# Tuning a nanobody against PurS

The starting design is a 126-residue nanobody (VHH) directed at PurS, a subunit of phosphoribosylformylglycinamidine synthase, from the Terrabacteria group.

Target sequence: MEETFSVRVDVMLRQEINDPQGLAIANGLRELGYHEVSKVRAGKRIDLQLRAENAEDAITKADSMASSLLANLVIEDYSITLI

Starting nanobody: QVQLVESGGGSVQAGGSLRLSCAASGNTSIVKTLGWFRQAPGKEREGVAALYTRDGNTYYADSVKGRFTVSLDNAKNTVYLQMNSLKPEDTALYYCAAARGTYEGSWNFDRLYAYWGQGTQVTVSA

Predicted structure:
């Protein structure tokens, strides 16, 4: 019997990849007076619902979706959390 | 696309130690979790230890906590499993495995690991 699971996929650029959005955010924060900021990294949080037999099946299906579509594995890392 | 080769298995008396090695080659940049699994005859394969390559966090099965240590040598693309205080119950075929993501709370699900070594036998005699 399948149940509905909520899964969170966090996608971030690999640490060695330049992050122009993170740099722009850091610069903007410093212009607003937050001079304690040295580094900002930005990414995507993707929350999705899916049907699966159990928690392991849900995470396995979400992993397939992440590696196939949600993350570009050449330049990004992803993390999966059951929520 | 990723190849994993285990070594370091063998026979040892209870209380002894072994260090397993797993050399990774190919497109290793996509590997985000490195794990060790084991399968004893007549049993299901079980997770032993895992390491996340991004932050170095490690995870262990309860049955091996305090006795086994997983570590990674990034320069050699080699993950190690140091096994101390070995017991006859640790006798199994040990596999190195690699996954493309990280999985909070779920490191031990073998279905998440896309790449597998051939295994190295560990035998612990009483």

Every structure and outcome here is computed, and none has been measured. Numbering runs sequentially along each chain, without an antibody numbering scheme.

CDR3 supplies most of the interface. Its T102 and E104 make backbone hydrogen bonds with Y78 and I80 on a target strand. Binder Y103, F109, R111 and L112 meet the neighbouring target helix, from E56 to D63, while binder R100 rests on target L73. From CDR1, S29 hydrogen-bonds to target R14. Binder K32 in CDR1 and R54 in CDR2 both form salt bridges with target D77.

Each variant is built on the current lead, the best design so far, and compared with it.

## K32Q/Y103R

K32Q/Y103R is predicted to leave binding about the same. Q32 gives up the salt bridge to target D77, but escapes the like charge of target R14 and hydrogen-bonds to the backbone of target Y78. R103 packs on target I59 in place of tyrosine's contacts with D63 and I80. Gains and losses may cancel, and the starting design remains the lead.

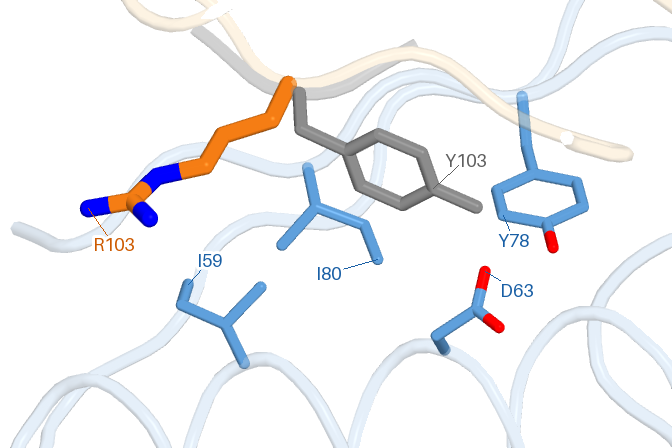
Y103R near target I59, D63, Y78 and I80, with the old side chain gray, the new one orange and target residues blue. Dashes in these pictures mark polar contacts in a single prediction; the text counts only contacts that most of the models share.

## R100H/F109L

When you put R100H/F109L into the binder, predicted affinity rises. H100 keeps arginine's contact with target L73 and adds Y78, suggesting that a compact ring suits this patch. L109 packs on target E56 as phenylalanine did, and binder D110 no longer sits close to that like charge. Neither substitution can be credited alone, and both enter the lead.

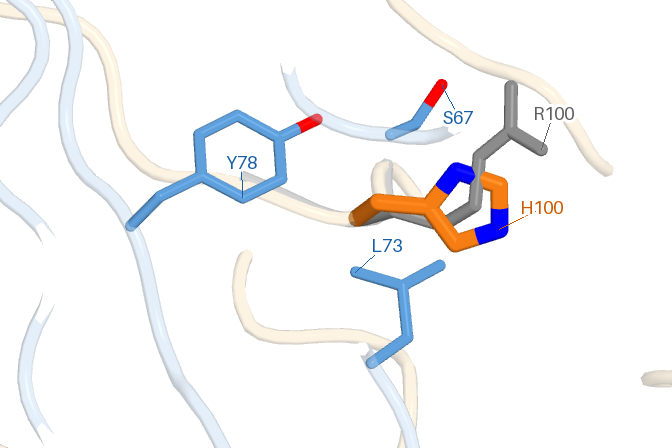
R100H with target S67, L73 and Y78.

## L109W

The model suggests that L109W lowers affinity. Tryptophan extends the packing from target E56 to A55 and I59, but binder D110 again lies near E56. That repulsion, or the ring's bulk, may outweigh the added contact. L109 stays.

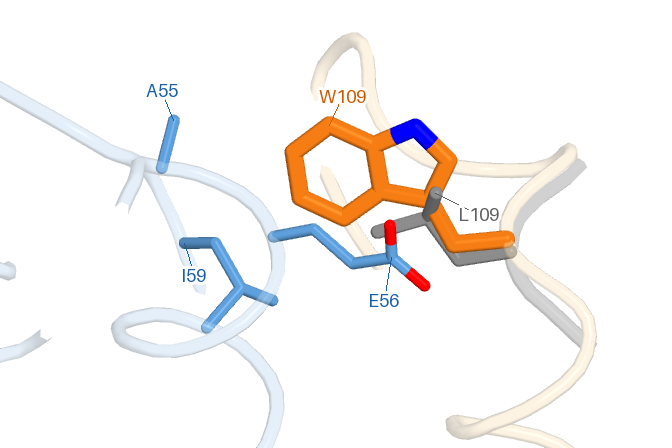
L109W with target A55, E56 and I59.

## S29V

S29V is expected to improve binding. Valine replaces a hydrogen bond to target R14 with packing, and binder K32 is no longer close to that positive charge. Arginine has a nonpolar stretch that can support a small hydrophobic partner, which may explain the gain. V29 joins the lead.

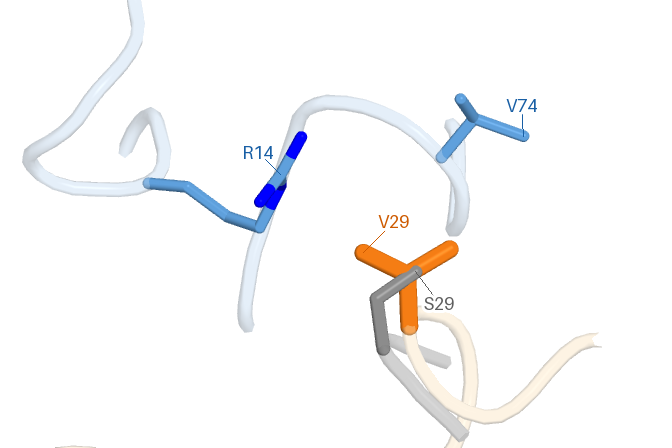
S29V with target R14 and V74.

## K32F

With K32F in the binder, predicted affinity falls. Phenylalanine packs on target R14 and D77 but loses lysine's salt bridge to D77 and its hydrogen bond to the target L73 backbone. Binder V29 also loses contact with R14. Since glutamine was tolerated in the earlier pair, polarity may matter more here than charge. K32 stays.

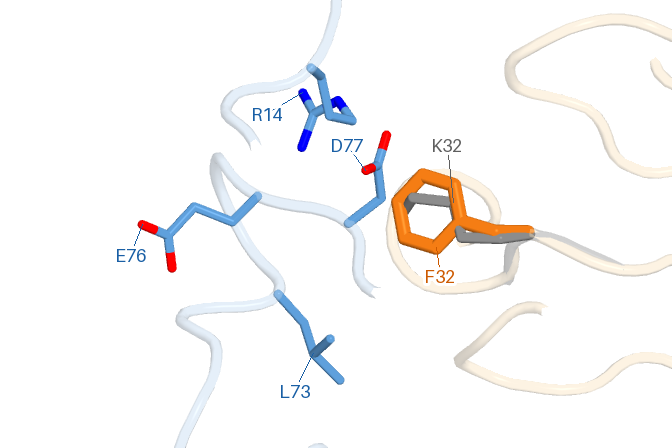
K32F with target R14, L73, E76 and D77.

## H100F/L112Y

The model puts affinity far lower for H100F/L112Y and finds no reliable binding arrangement. In the current lead, H100 lies against target S67, L73 and Y78, and L112 against I59, T60 and D63. Either larger ring could crowd its site, but the pair cannot tell us which. Both are dropped.

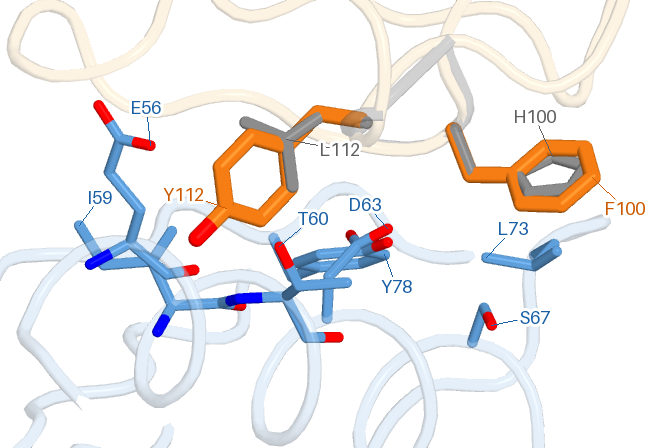
H100F/L112Y overlaid on the lead's pose, with target I59, T60, D63, S67, L73 and Y78.

## Y103H/E104R

Y103H/E104R is predicted to impair binding severely. Histidine preserves tyrosine's hydrogen bond to target D63 and its packing on D63 and I80. R104, however, only grazes the target strand, losing the backbone bond to I80 and the packing on T81. This points toward disturbed strand pairing, though neither substitution is isolated. The lead is unchanged.

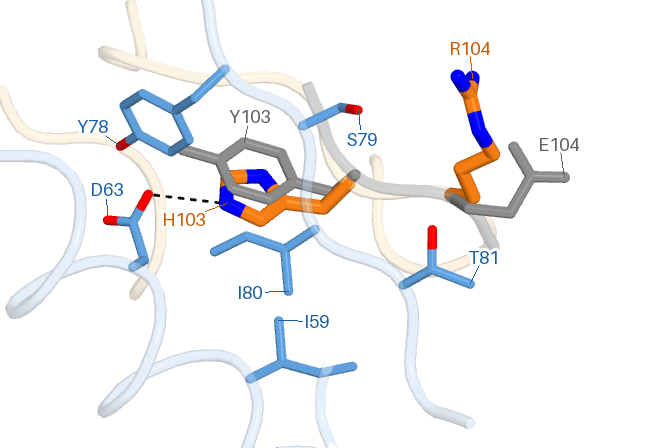
Y103H/E104R with target D63, S79, I80 and T81.

## G101L

When you introduce G101L, predicted affinity drops sharply, and the complex cannot be modelled with confidence. G101 makes only faint contact with target D63 and Y78, but it directly precedes the strand-pairing T102. The loop probably needs glycine's small size or backbone freedom here, so G101 stays.

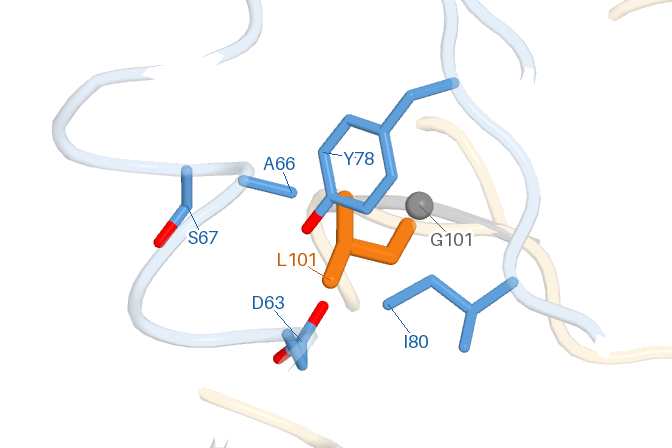
G101L overlaid on the lead's pose, with target D63, A66, S67, Y78 and I80.

## S106T

The model suggests that S106T leaves affinity about where it was. Serine scarcely reaches target I59, whereas threonine packs against it. One extra methyl group apparently buries too little surface to matter, and the lead keeps serine.

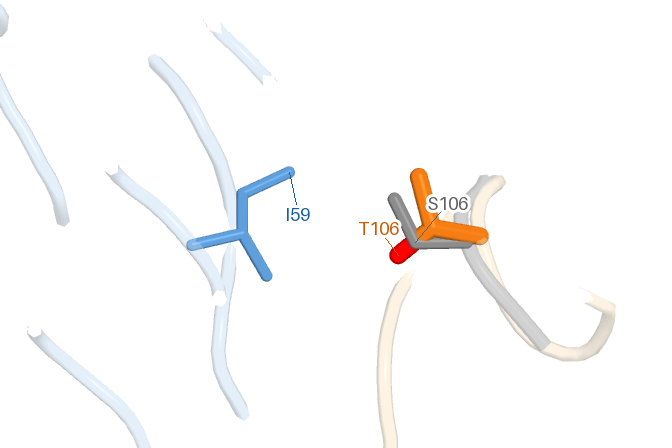
S106T with target I59.

## I30W

I30W is expected to weaken binding greatly. Tryptophan packs on target L73 just as isoleucine does, while binder H100 loses its contact with target S67. The large ring may disturb CDR3, which shares the L73 patch, but the contacts do not fully explain so large a loss. I30 stays.

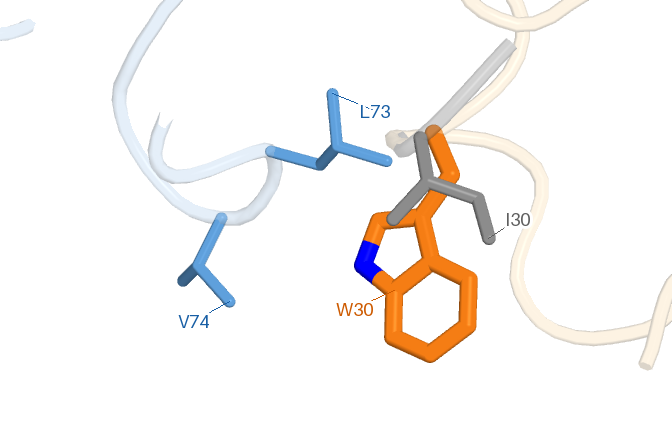
I30W with target L73 and V74.

## S106F

With S106F in the binder, predicted affinity rises. Where serine only brushed target I59, phenylalanine covers A55, E56 and I59 on the helix. Binder K32 also gains packing on target R14. The ring probably buries nonpolar surface that serine and threonine are too short to cover. F106 joins the lead.

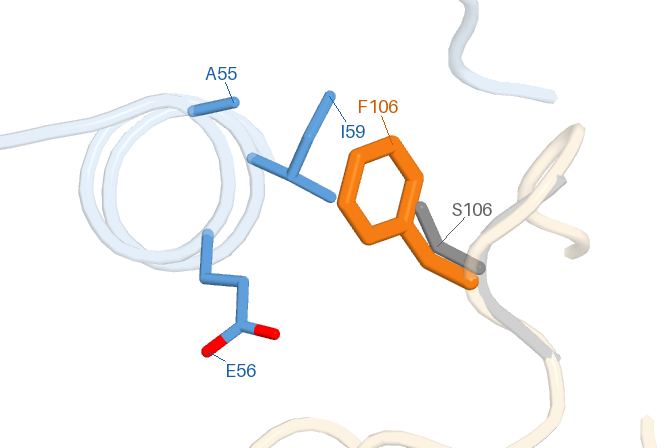
S106F with target A55, E56 and I59.

## Y103L

The model gives Y103L much lower affinity and no dependable placement on the target. Tyrosine spans helix and strand, packing on target D63 and I80 and hydrogen-bonding to D63. Leucine lacks both its reach and its polar tip, either of which could matter, since arginine was tolerated alongside K32Q. Y103 stays.

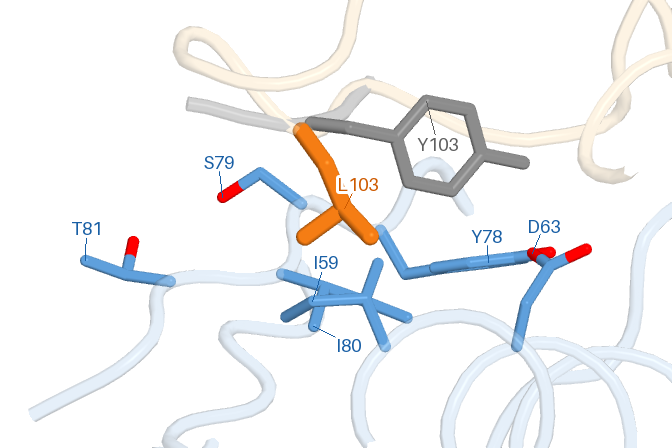
Y103L overlaid on the lead's pose, with target I59, D63, Y78, S79, I80 and T81.

## R111Y

R111Y is predicted to impair binding heavily, leaving the docking uncertain. In the current lead, R111 packs on target E56 and forms a salt bridge with it, having paired with D57 in the starting design. This acidic end of the helix seems to favor a long, flexible cation over a neutral ring. R111 stays.

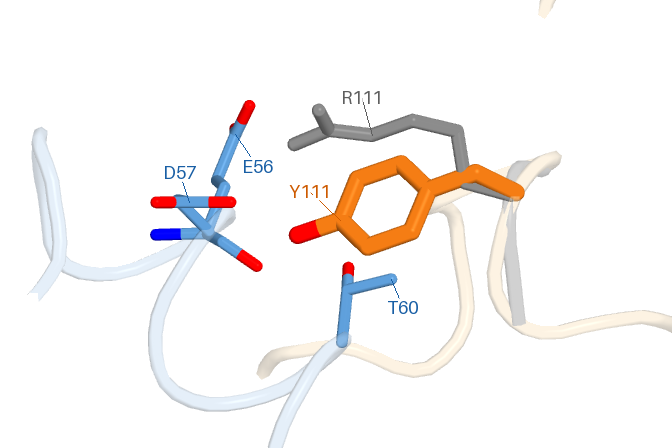
R111Y overlaid on the lead's pose, with target E56, D57 and T60.

## L109R

When you put L109R into the binder, predicted affinity falls. Arginine keeps leucine's packing on target E56 and adds a salt bridge to it, while binder R111 gains one with target D57. These apparently favorable contacts do not explain the loss. Exposed salt bridges often repay little of the cost of shedding water. L109 stays.

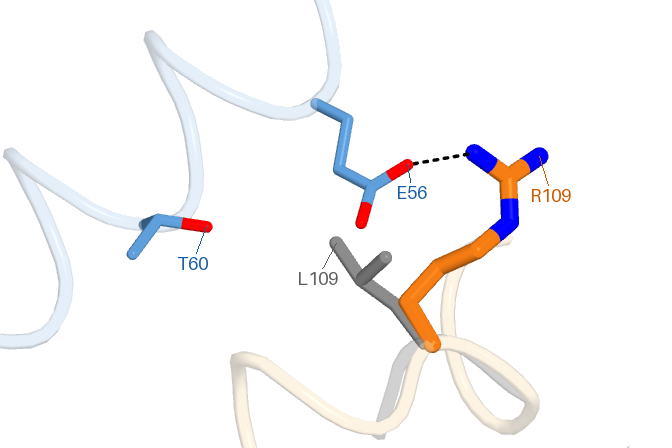
L109R with target E56 and T60.

## L112I

The model suggests that L112I leaves affinity far lower, with no trustworthy bound structure. Leucine fits against target I59, T60 and D63. Isoleucine has the same volume but branches nearer the backbone, so shape probably matters here, for the helix contact or for the loop's own fold. L112 stays.

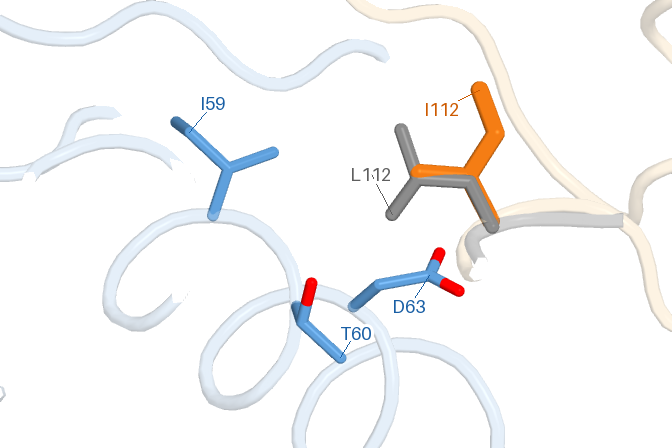
L112I overlaid on the lead's pose, with target I59, T60 and D63.

## Y103V/E104Q

Y103V/E104Q is expected to weaken binding substantially. Valine packs on target I59 and I80 but loses tyrosine's contacts with D63. Glutamine keeps the backbone bond to target I80 but not the packing on T81. Binder I30 and F106 also lose touch with target V74 and A55, respectively. The result echoes Y103L, though E104Q may contribute. Neither substitution is kept.

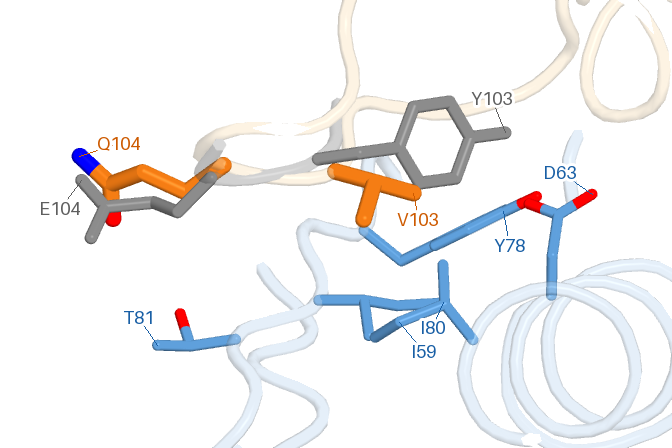
Y103V/E104Q with target I59, D63, Y78, I80 and T81.

## N108Y

With N108Y in the binder, predicted affinity roughly holds. Asparagine has no lasting target contact, whereas tyrosine hydrogen-bonds to target E56. Binder F106 gains packing on target L82, but binder R54 loses its hydrogen bond to the target L13 backbone. These changes may offset one another, and N108 stays.

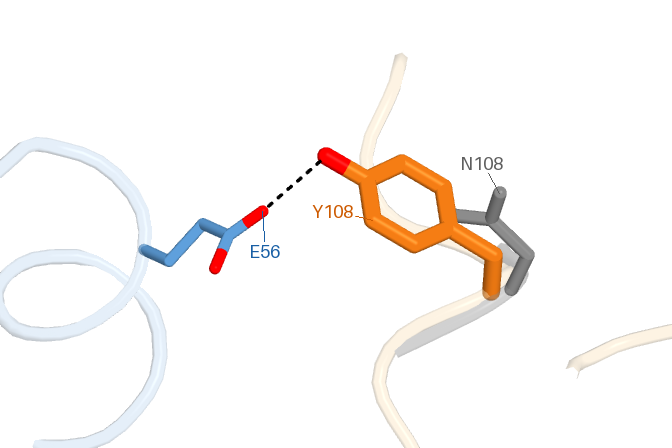
N108Y with target E56.

## The resulting design

The best design overall carries S29V/R100H/S106F/F109L. It is predicted to bind far better than the starting nanobody, and its interface is modelled with confidence.

Final nanobody: QVQLVESGGGSVQAGGSLRLSCAASGNTVIVKTLGWFRQAPGKEREGVAALYTRDGNTYYADSVKGRFTVSLDNAKNTVYLQMNSLKPEDTALYYCAAAHGTYEGFWNLDRLYAYWGQGTQVTVSA

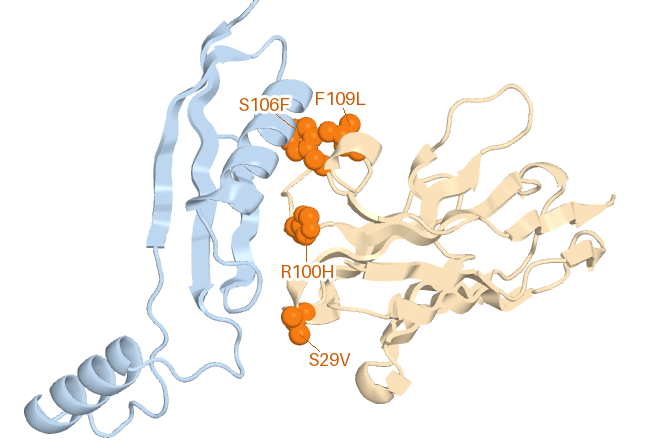
The whole final complex, with the target pale blue, the binder pale orange and side chains that differ from the start as orange spheres.

## What the predictions favor on PurS

The predictions favor a CDR3 that pairs with the target strand while gripping the adjacent helix. Binder T102 and E104 supply the backbone bonds to target Y78 and I80, with glycine preferred just before them at 101. Tyrosine at 103 links target D63 and I80, and variants with leucine or valine there fare poorly.

Along the helix, the favored binder residues are an aromatic ring at 106 over target A55, E56 and I59, leucine at 109, a positive arginine at 111 near target E56 and D57, and leucine specifically at 112 against target I59, T60 and D63.

Around target L73, the predictions favor moderate sizes, with isoleucine at binder position 30 and histidine at 100. A small hydrophobic residue at 29 suits target R14. Binder K32 and R54 complement target D77, although position 32 may accept a neutral polar side chain.

The changes to avoid are tryptophan at 30 or 109, phenylalanine at 32, arginine at 109, tyrosine at 111, isoleucine at 112, bulk at 101 and anything that loosens the strand pairing. On this surface, an added contact does not by itself predict tighter binding.